# Fitting a minibinder to chondroadherin

The surface this binder covers is a row of strands and adjoining loops on chondroadherin, a leucine-rich repeat protein, here from a teleost fish. It presents many aromatic side chains, flanked by polar and charged ones.

Target sequence: KITLHVCILLGLPGVQSQCPSPCHCHGDLQHVICDGVGLKKIPQVSEATRLLNLQRNNLGTVPSMAFSESKGLVSLHMQHCQIREIESQAFKGLKKLVYLYLSNNKISTIKSGAFEDLNMLTYLYLEGNQLSELTKGLFSPMINLFVLQLNNNRLRELQPGTFAGAKDLRWLHMSGNELTTLHPGSLDEVENLAILHLDRNRLSAYPSAAMSKLRVVEELTLGKNPMRTIPDNAFQSFGRYMEKLHLDDMGLEKLSADAFNGVTALKFLYLDNNNLKSLPSTMQLNVDTNMTLFNNPWTCSCQLAPLRKWMDSRQNETDAICESPPPQKGIQIRKSTAFKRCKSEKNNKGKKTKKSRTGRRQ

Starting binder, a helical design of 79 residues: MSERERELKELRRRLAEIERRRSGDDEEFVERFRELVEEYRDVVGDDELTVFETFAERSGVPEAQEVVQRLRAFVESKR

Predicted complex (target, then binder):
Amino acid sequence: KITLHVCILLGLPGVQSQCPSPCHCHGDLQHVICDGVGLKKIPQVSEATRLLNLQRNNLGTVPSMAFSESKGLVSLHMQHCQIREIESQAFKGLKKLVYLYLSNNKISTIKSGAFEDLNMLTYLYLEGNQLSELTKGLFSPMINLFVLQLNNNRLRELQPGTFAGAKDLRWLHMSGNELTTLHPGSLDEVENLAILHLDRNRLSAYPSAAMSKLRVVEELTLGKNPMRTIPDNAFQSFGRYMEKLHLDDMGLEKLSADAFNGVTALKFLYLDNNNLKSLPSTMQLNVDTNMTLFNNPWTCSCQLAPLRKWMDSRQNETDAICESPPPQKGIQIRKSTAFKRCKSEKNNKGKKTKKSRTGRRQ
Amino acid sequence: MSERERELKELRRRLAEIERRRSGDDEEFVERFRELVEEYRDVVGDDELTVFETFAERSGVPEAQEVVQRLRAFVESKR
Repeated sequence: KITLHVCILLGLPGVQSQCPSPCHCHGDLQHVICDGVGLKKIPQVSEATRLLNLQRNNLGTVPSMAFSESKGLVSLHMQHCQIREIESQAFKGLKKLVYLYLSNNKISTIKSGAFEDLNMLTYLYLEGNQLSELTKGLFSPMINLFVLQLNNNRLRELQPGTFAGAKDLRWLHMSGNELTTLHPGSLDEVENLAILHLDRNRLSAYPSAAMSKLRVVEELTLGKNPMRTIPDNAFQSFGRYMEKLHLDDMGLEKLSADAFNGVTALKFLYLDNNNLKSLPSTMQLNVDTNMTLFNNPWTCSCQLAPLRKWMDSRQNETDAICESPPPQKGIQIRKSTAFKRCKSEKNNKGKKTKKSRTGRRQ
Repeated sequence: MSERERELKELRRRLAEIERRRSGDDEEFVERFRELVEEYRDVVGDDELTVFETFAERSGVPEAQEVVQRLRAFVESKR
């Protein structure tokens, strides 16, 4: 108050030593809350400020050096600010920043060097924007980045080197983009990913080369991509850690015989809403794995007997229904009689009169 | 990297894991968060306090915010 007036009168640089007038401040200016207060420009705050909340203001652009006096920031919230562009050096000086929220803006451009100095940044939220590409070297300062949310943007591909610098990244969320291609090497810098969300994209083939260096993925979502097949060894490099796999709603027609090679920890497998007629005969069906199987055109014949056996060993399971052969259509796999003549004599309940009456196989 | 820096990086990792393993059981979530806060409270300065506060706010769970309100009071009492 008096300090600000003294600085102005003496010609000193203007350092904001008080709460900006439309904002609410707590903890001796450590928290500066300007949520929805009609700001059109980013206010300067002192080095004492640790959290700056600028949500729901119309900021338009994050200009170069926008936080040059705000060196103490640990948490910066800029969601819903109608931001279109982030300029070079926009966050320069924020060497303590751990959280950066840029969710739900209109960001289509992040200039080279925009994230300079963000070595401590651990959480970056960019979801719900209009990004079609990621500038080369964008994440190179972010040696401590752990969580990156890029879901609901317009990204079309990932190039090798995209994530250079972010070697500790564990959670990469890219759901709801326009991805057609993950180029070979595009995920090599982030081999420690535990969560990889790629659902709701345009991937027409499983990107084996891009996935080959991932070692510890626990959750992989690929649902709602137009992927008709899953190839041999698709998950082998991380399969012993993978607990959740989403392959729902992909137009999936075929799981290759060795698609699940190396997959030994699976607790949830989502296969619903596909075009699957059967599962590979070599696929090991663990009784402890929970599967969703509904809305597939299952063929109830002896080829599907391992799935029926898996269902019989569990309780309260799936609504998987036979689509063929015609006598079985509409019948739950669990209740189908199509499995009576498969390999096991003690499980055959058919009488000779039934067999001789119809002459049917299967 | 110093021992303190390594410990604080581990703190941030453990917070992220609490969020990742969160189910619909807010009581379990709050208890895990409270235990982590208690483990670190004697070494928390203003920067770490802000990390905990941001985490609690993001969670949307009022009890987690109460935990950090008490932590702030403790940190301020040491000044």

The binder meets this surface mainly through helices 1 and 3. All structures and binding effects described here are computed, not measured. Each round makes substitutions in the current lead, the best design so far.

## 1. Arg13Gln

What happens when Arg13Gln removes a positive charge from helix 1?

Result: Predicted binding is stronger, and this variant becomes the current lead. Both arginine and glutamine rest against the target's Phe146, so the contacts do not explain the gain. A shorter, neutral side chain may simply suit that aromatic neighbour better.

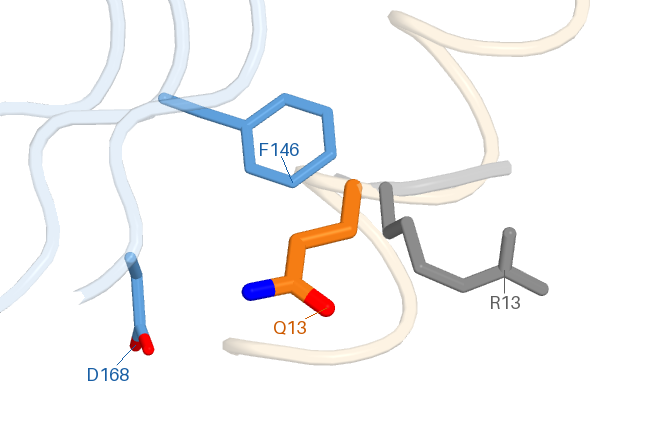
Arg13Gln, with the old side chain in gray, the new one in orange, and target residues Phe146 and Asp168 in blue. In every panel, a dashed line is a polar contact in that particular model; the discussion ignores those that don't recur across predictions.

## 2. Leu15Tyr + Ala16Tyr + Arg72Lys

How does the binder respond to Leu15Tyr + Ala16Tyr + Arg72Lys, which puts two rings on helix 1 and shortens a basic residue on helix 4?

Result: It is expected to be a far weaker binder, and the current lead stays. No reliable placement emerges for the variant. Binder Ala16 had fitted against the target's Tyr123 and Phe146, so tyrosine may be too bulky there, though the other substitutions could contribute.

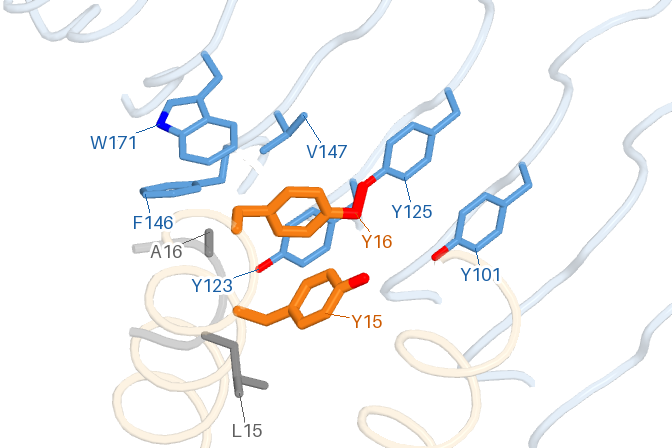
Leu15Tyr + Ala16Tyr, shown with target residues including Tyr123, Phe146 and Trp171.

## 3. Asp46Asn + Arg72Gln

What follows when Asp46Asn + Arg72Gln replaces charges on helices 3 and 4 with neutral amides?

Result: Predicted binding is essentially unchanged, so the current lead is kept. Both positions lose their hydrogen bonds to the target's Gln30. The binder shifts, giving up its Lys9 salt bridge to target Asp168 but adding packing against target Tyr99, Tyr123 and Trp171, which may offset the losses.

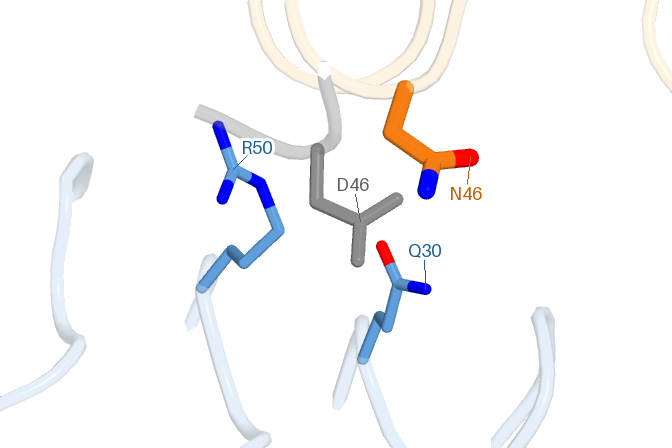
Asp46Asn, shown with target residues Gln30 and Arg50.

## 4. Ala16Gly + Arg58His

What does Ala16Gly + Arg58His do by shrinking a residue on each main binding helix?

Result: The design is expected to bind more strongly, and both substitutions carry forward. Binder Gly16 gives up alanine's packing but keeps the backbone hydrogen bond with target Tyr123. Where binder Arg58 hydrogen-bonded to target Tyr125, histidine bonds to target Tyr101 and lies against both rings. Its compact polar ring plausibly suits this tyrosine pair, although neither substitution is tested alone.

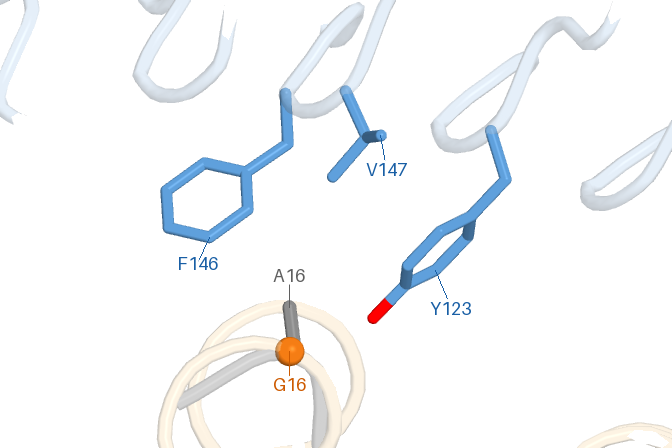
Ala16Gly, shown with target residues Tyr123, Phe146 and Val147.

## 5. Lys9Arg + Gln13Leu + Arg79Lys

How does Lys9Arg + Gln13Leu + Arg79Lys, altering helix 1 and the binder's tail, compare?

Result: Predicted binding is much weaker, and the variant is dropped. Binder Arg9 keeps the salt bridge to target Asp168 and adds a hydrogen bond to target Asn144. Binder Leu13 still meets target Phe146, and the tail remains peripheral. The cost may lie further along helix 1, where Gly16, Glu17 and Arg20 lose contacts with the target's Tyr123, Arg170 and Ile195, respectively.

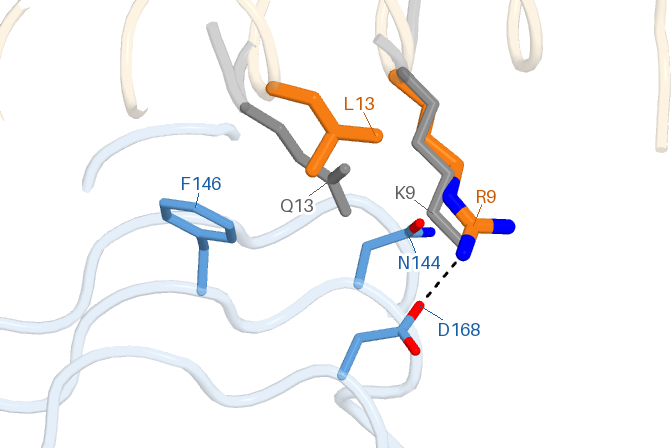
Lys9Arg + Gln13Leu, shown with target residues Asn144, Phe146 and Asp168.

## 6. Arg12Glu + Glu17Asp + Glu19Arg

What if Arg12Glu + Glu17Asp + Glu19Arg reverses two charges and shortens an acid on helix 1?

Result: A far weaker binder is predicted, leaving the current lead in place. The variant's position on the target is uncertain. In the current lead, Arg12 hydrogen-bonds to target Thr122, Glu17 pairs with target Arg170, and Glu19 leans on target Trp171. Disturbing all three may undermine the helix's fit.

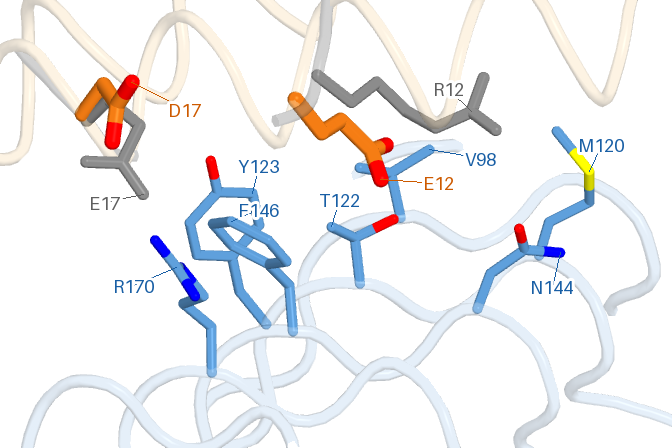
Arg12Glu + Glu17Asp, with the variant overlaid on the earlier pose near target Val98, Thr122 and Arg170.

## 7. Leu15Trp + Arg72Gln

What comes of Leu15Trp + Arg72Gln, a large ring on helix 1 and a neutral amide on helix 4?

Result: Predicted binding weakens sharply, and neither substitution is kept. Tryptophan, like leucine, only grazes the target's Tyr99 and Tyr123, while binder Gln72 loses the bond to target Gln30. Since Arg72Gln is tolerated in round 3, suspicion falls on tryptophan, but the contacts offer no clear explanation.

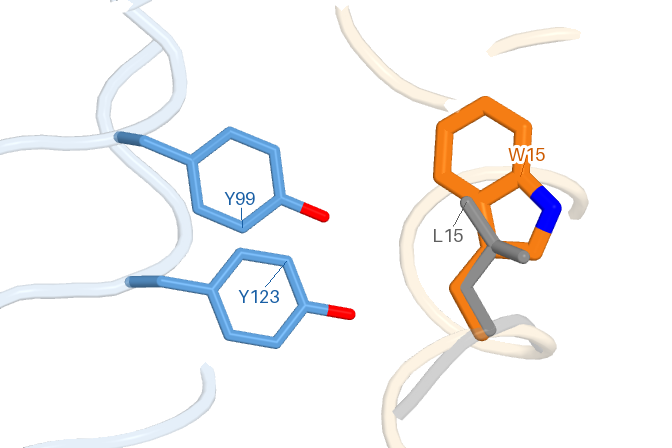
Leu15Trp, shown with target residues Tyr99 and Tyr123.

## 8. Asp46Pro + Thr54Asp

How does helix 3 take to Asp46Pro + Thr54Asp?

Result: This design is expected to bind much more weakly and is set aside. Proline loses the hydrogen bond to target Gln30. Binder Asp54 keeps threonine's bond to target Ser75 and adds others to target His77 and Tyr101, yet the binder shifts and helix 1 loses contacts with target Asp168, Thr122 and Phe146. The extra bonds may not repay those losses or the cost of partly burying a charge.

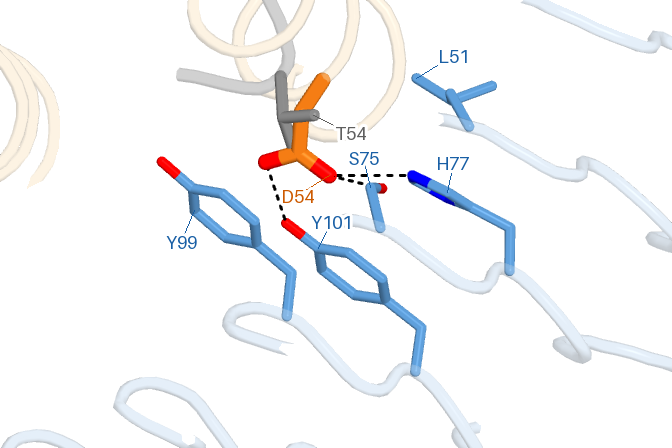
Thr54Asp, shown with target residues including Ser75, His77, Tyr99 and Tyr101.

## 9. Arg12Trp

What changes when Arg12Trp trades a charge on helix 1 for an aromatic ring?

Result: Predicted binding stays about level, and the current lead retains arginine. Tryptophan preserves the packing against target Val98 and the backbone bond with target Tyr123, and lies against target Thr122 instead of hydrogen-bonding to it. Binder Lys9 loses its salt bridge but gains packing against target Met120 and Ile143. Gains and losses across the interface appear to cancel.

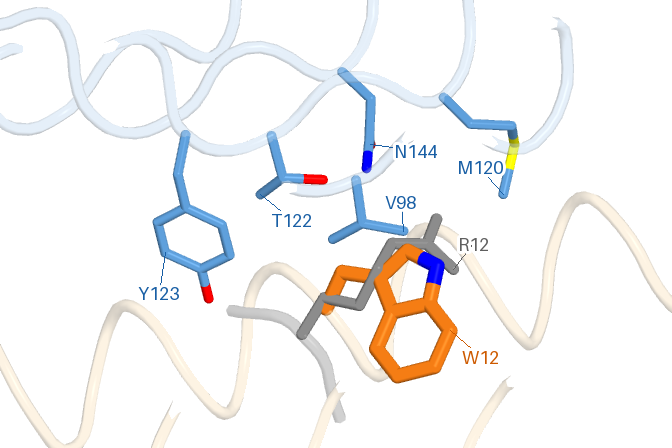
Arg12Trp, shown with target residues including Val98, Thr122 and Tyr123.

## 10. Asp46Tyr + Arg72Ala

What is the effect of Asp46Tyr + Arg72Ala, adding bulk to helix 3 and trimming helix 4?

Result: Modelled binding is far weaker, so the current lead stands. Tyrosine sits against the target's Gly27 and Gln30, but both hydrogen bonds to Gln30 disappear. Round 3 loses those too, so the likelier cause is this variant's shifted placement, which also takes binder Gln13 off target Phe146.

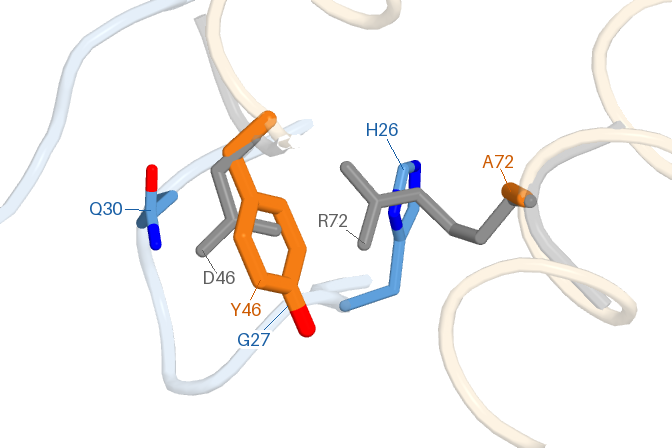
Asp46Tyr + Arg72Ala, with the old binder overlaid on the new pose near target His26, Gly27 and Gln30.

## 11. Arg12Glu + Leu15Val

How does Arg12Glu + Leu15Val fare, with a reversed charge and a smaller hydrophobic residue on helix 1?

Result: The variant is expected to be a weaker binder and is not adopted. Binder Glu12 packs against target Tyr99 instead of Val98 and loses the bond to target Thr122, while binder Val15 makes no lasting contact. The binder shifts, and its Lys9, Gln13 and Gly16 lose interactions. Glutamate may be too short or too acidic to seat the helix as arginine does.

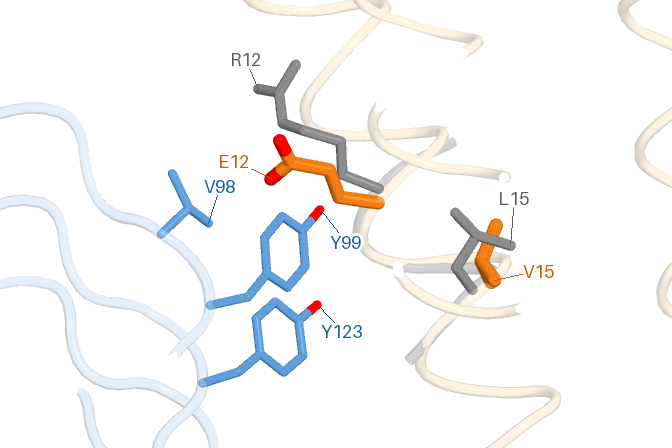
Arg12Glu + Leu15Val, with the old binder overlaid on the new pose near target Val98, Tyr99 and Tyr123.

## 12. Arg20Met + Glu53Asp + Glu63Ala

What does Arg20Met + Glu53Asp + Glu63Ala, spread over helices 1, 3 and 4, do?

Result: Stronger binding is predicted, and all three substitutions enter the current lead. Binder Arg20 had paired with target Glu218 but sat near the like-charged target Arg170. Methionine forfeits that salt bridge and nestles against the target's Arg170, Trp171 and Ile195. This may ease repulsion, although binder Arg21 now approaches Arg170.

Binder Asp53 packs against target His31, whose hydrogen bond passes to binder Thr50, and binder position 63 has no stable contact before or after. No single substitution can be credited.

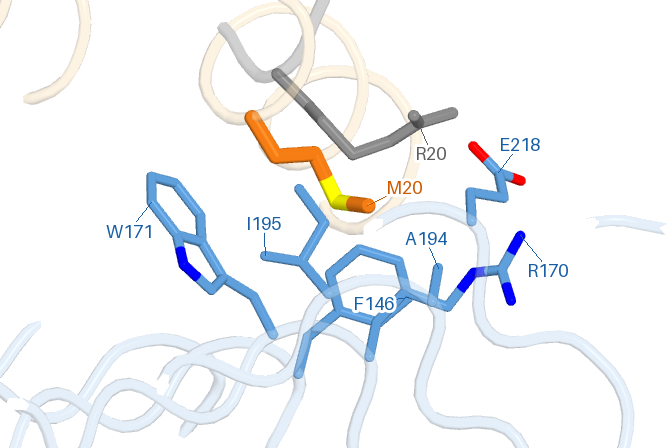
Arg20Met, shown with target residues including Arg170, Trp171, Ile195 and Glu218.

## 13. Arg12Ala + Gly16Ala + Val51Lys

What happens with Arg12Ala + Gly16Ala + Val51Lys, placing two alanines on helix 1 and a charge on helix 3?

Result: Predicted binding is much weaker, and the current lead is unchanged. The variant cannot be placed with confidence. Binder Arg12 and Val51 had both covered target Val98, so truncating one and charging the other probably spoils a hydrophobic contact. Alanine at binder position 16 is less suspect, since earlier leads accommodate it.

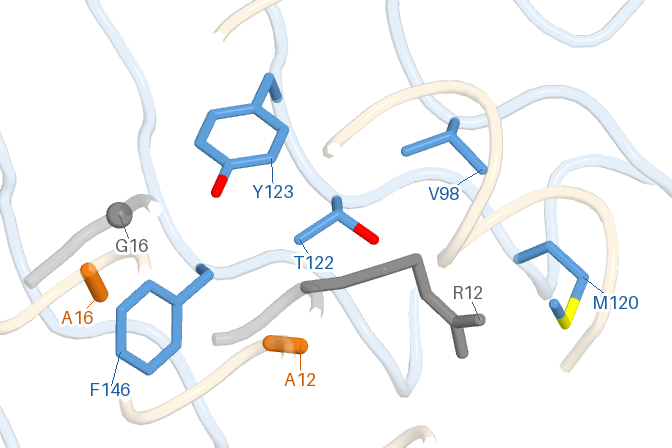
Arg12Ala + Gly16Ala, with the variant overlaid on the earlier pose near target Val98, Tyr123 and Phe146.

## What this target wants

The best design comes from round 12 and carries Arg13Gln + Ala16Gly + Arg20Met + Glu53Asp + Arg58His + Glu63Ala. Its interface is modelled with confidence, and its predicted binding is far stronger than the starting binder's.

Final sequence: MSERERELKELRQRLGEIEMRRSGDDEEFVERFRELVEEYRDVVGDDELTVFDTFAEHSGVPAAQEVVQRLRAFVESKR

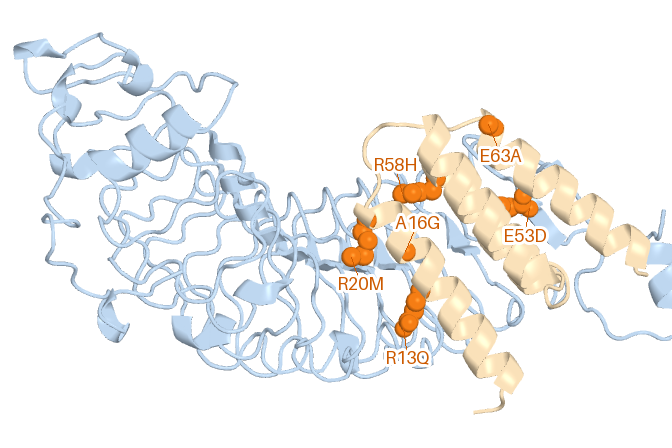
The final complex, with the target in pale blue, the binder in pale orange, and side chains that differ from the start as orange spheres.

On binder helix 1, the predictions favor a large side chain, arginine or tryptophan, at position 12 over target Val98, and glutamine at 13 against target Phe146. They also favor a very small residue at 16 beside target Tyr123 and methionine at 20 against target Trp171 and Ile195. Binder Lys9 and Glu17 complement the target's Asp168 and Arg170.

On helix 3, the favored design has Asp46 bonding to target Gln30, Asp47 pairing with target Arg50 and Lys96, and hydrophobic Val51 on target Val98. Its polar Thr50, Thr54 and His58 bond to the target's His31, Ser75 and Tyr101, respectively.

Most of these preferences rest on grouped substitutions or on contacts alone. With that caution, the predictions favor avoiding large rings at binder positions 15 and 16, glutamate or alanine at 12, proline or tyrosine at 46, and charges at 51 or 54. They also favor keeping both helices seated over adding hydrogen bonds at any one site.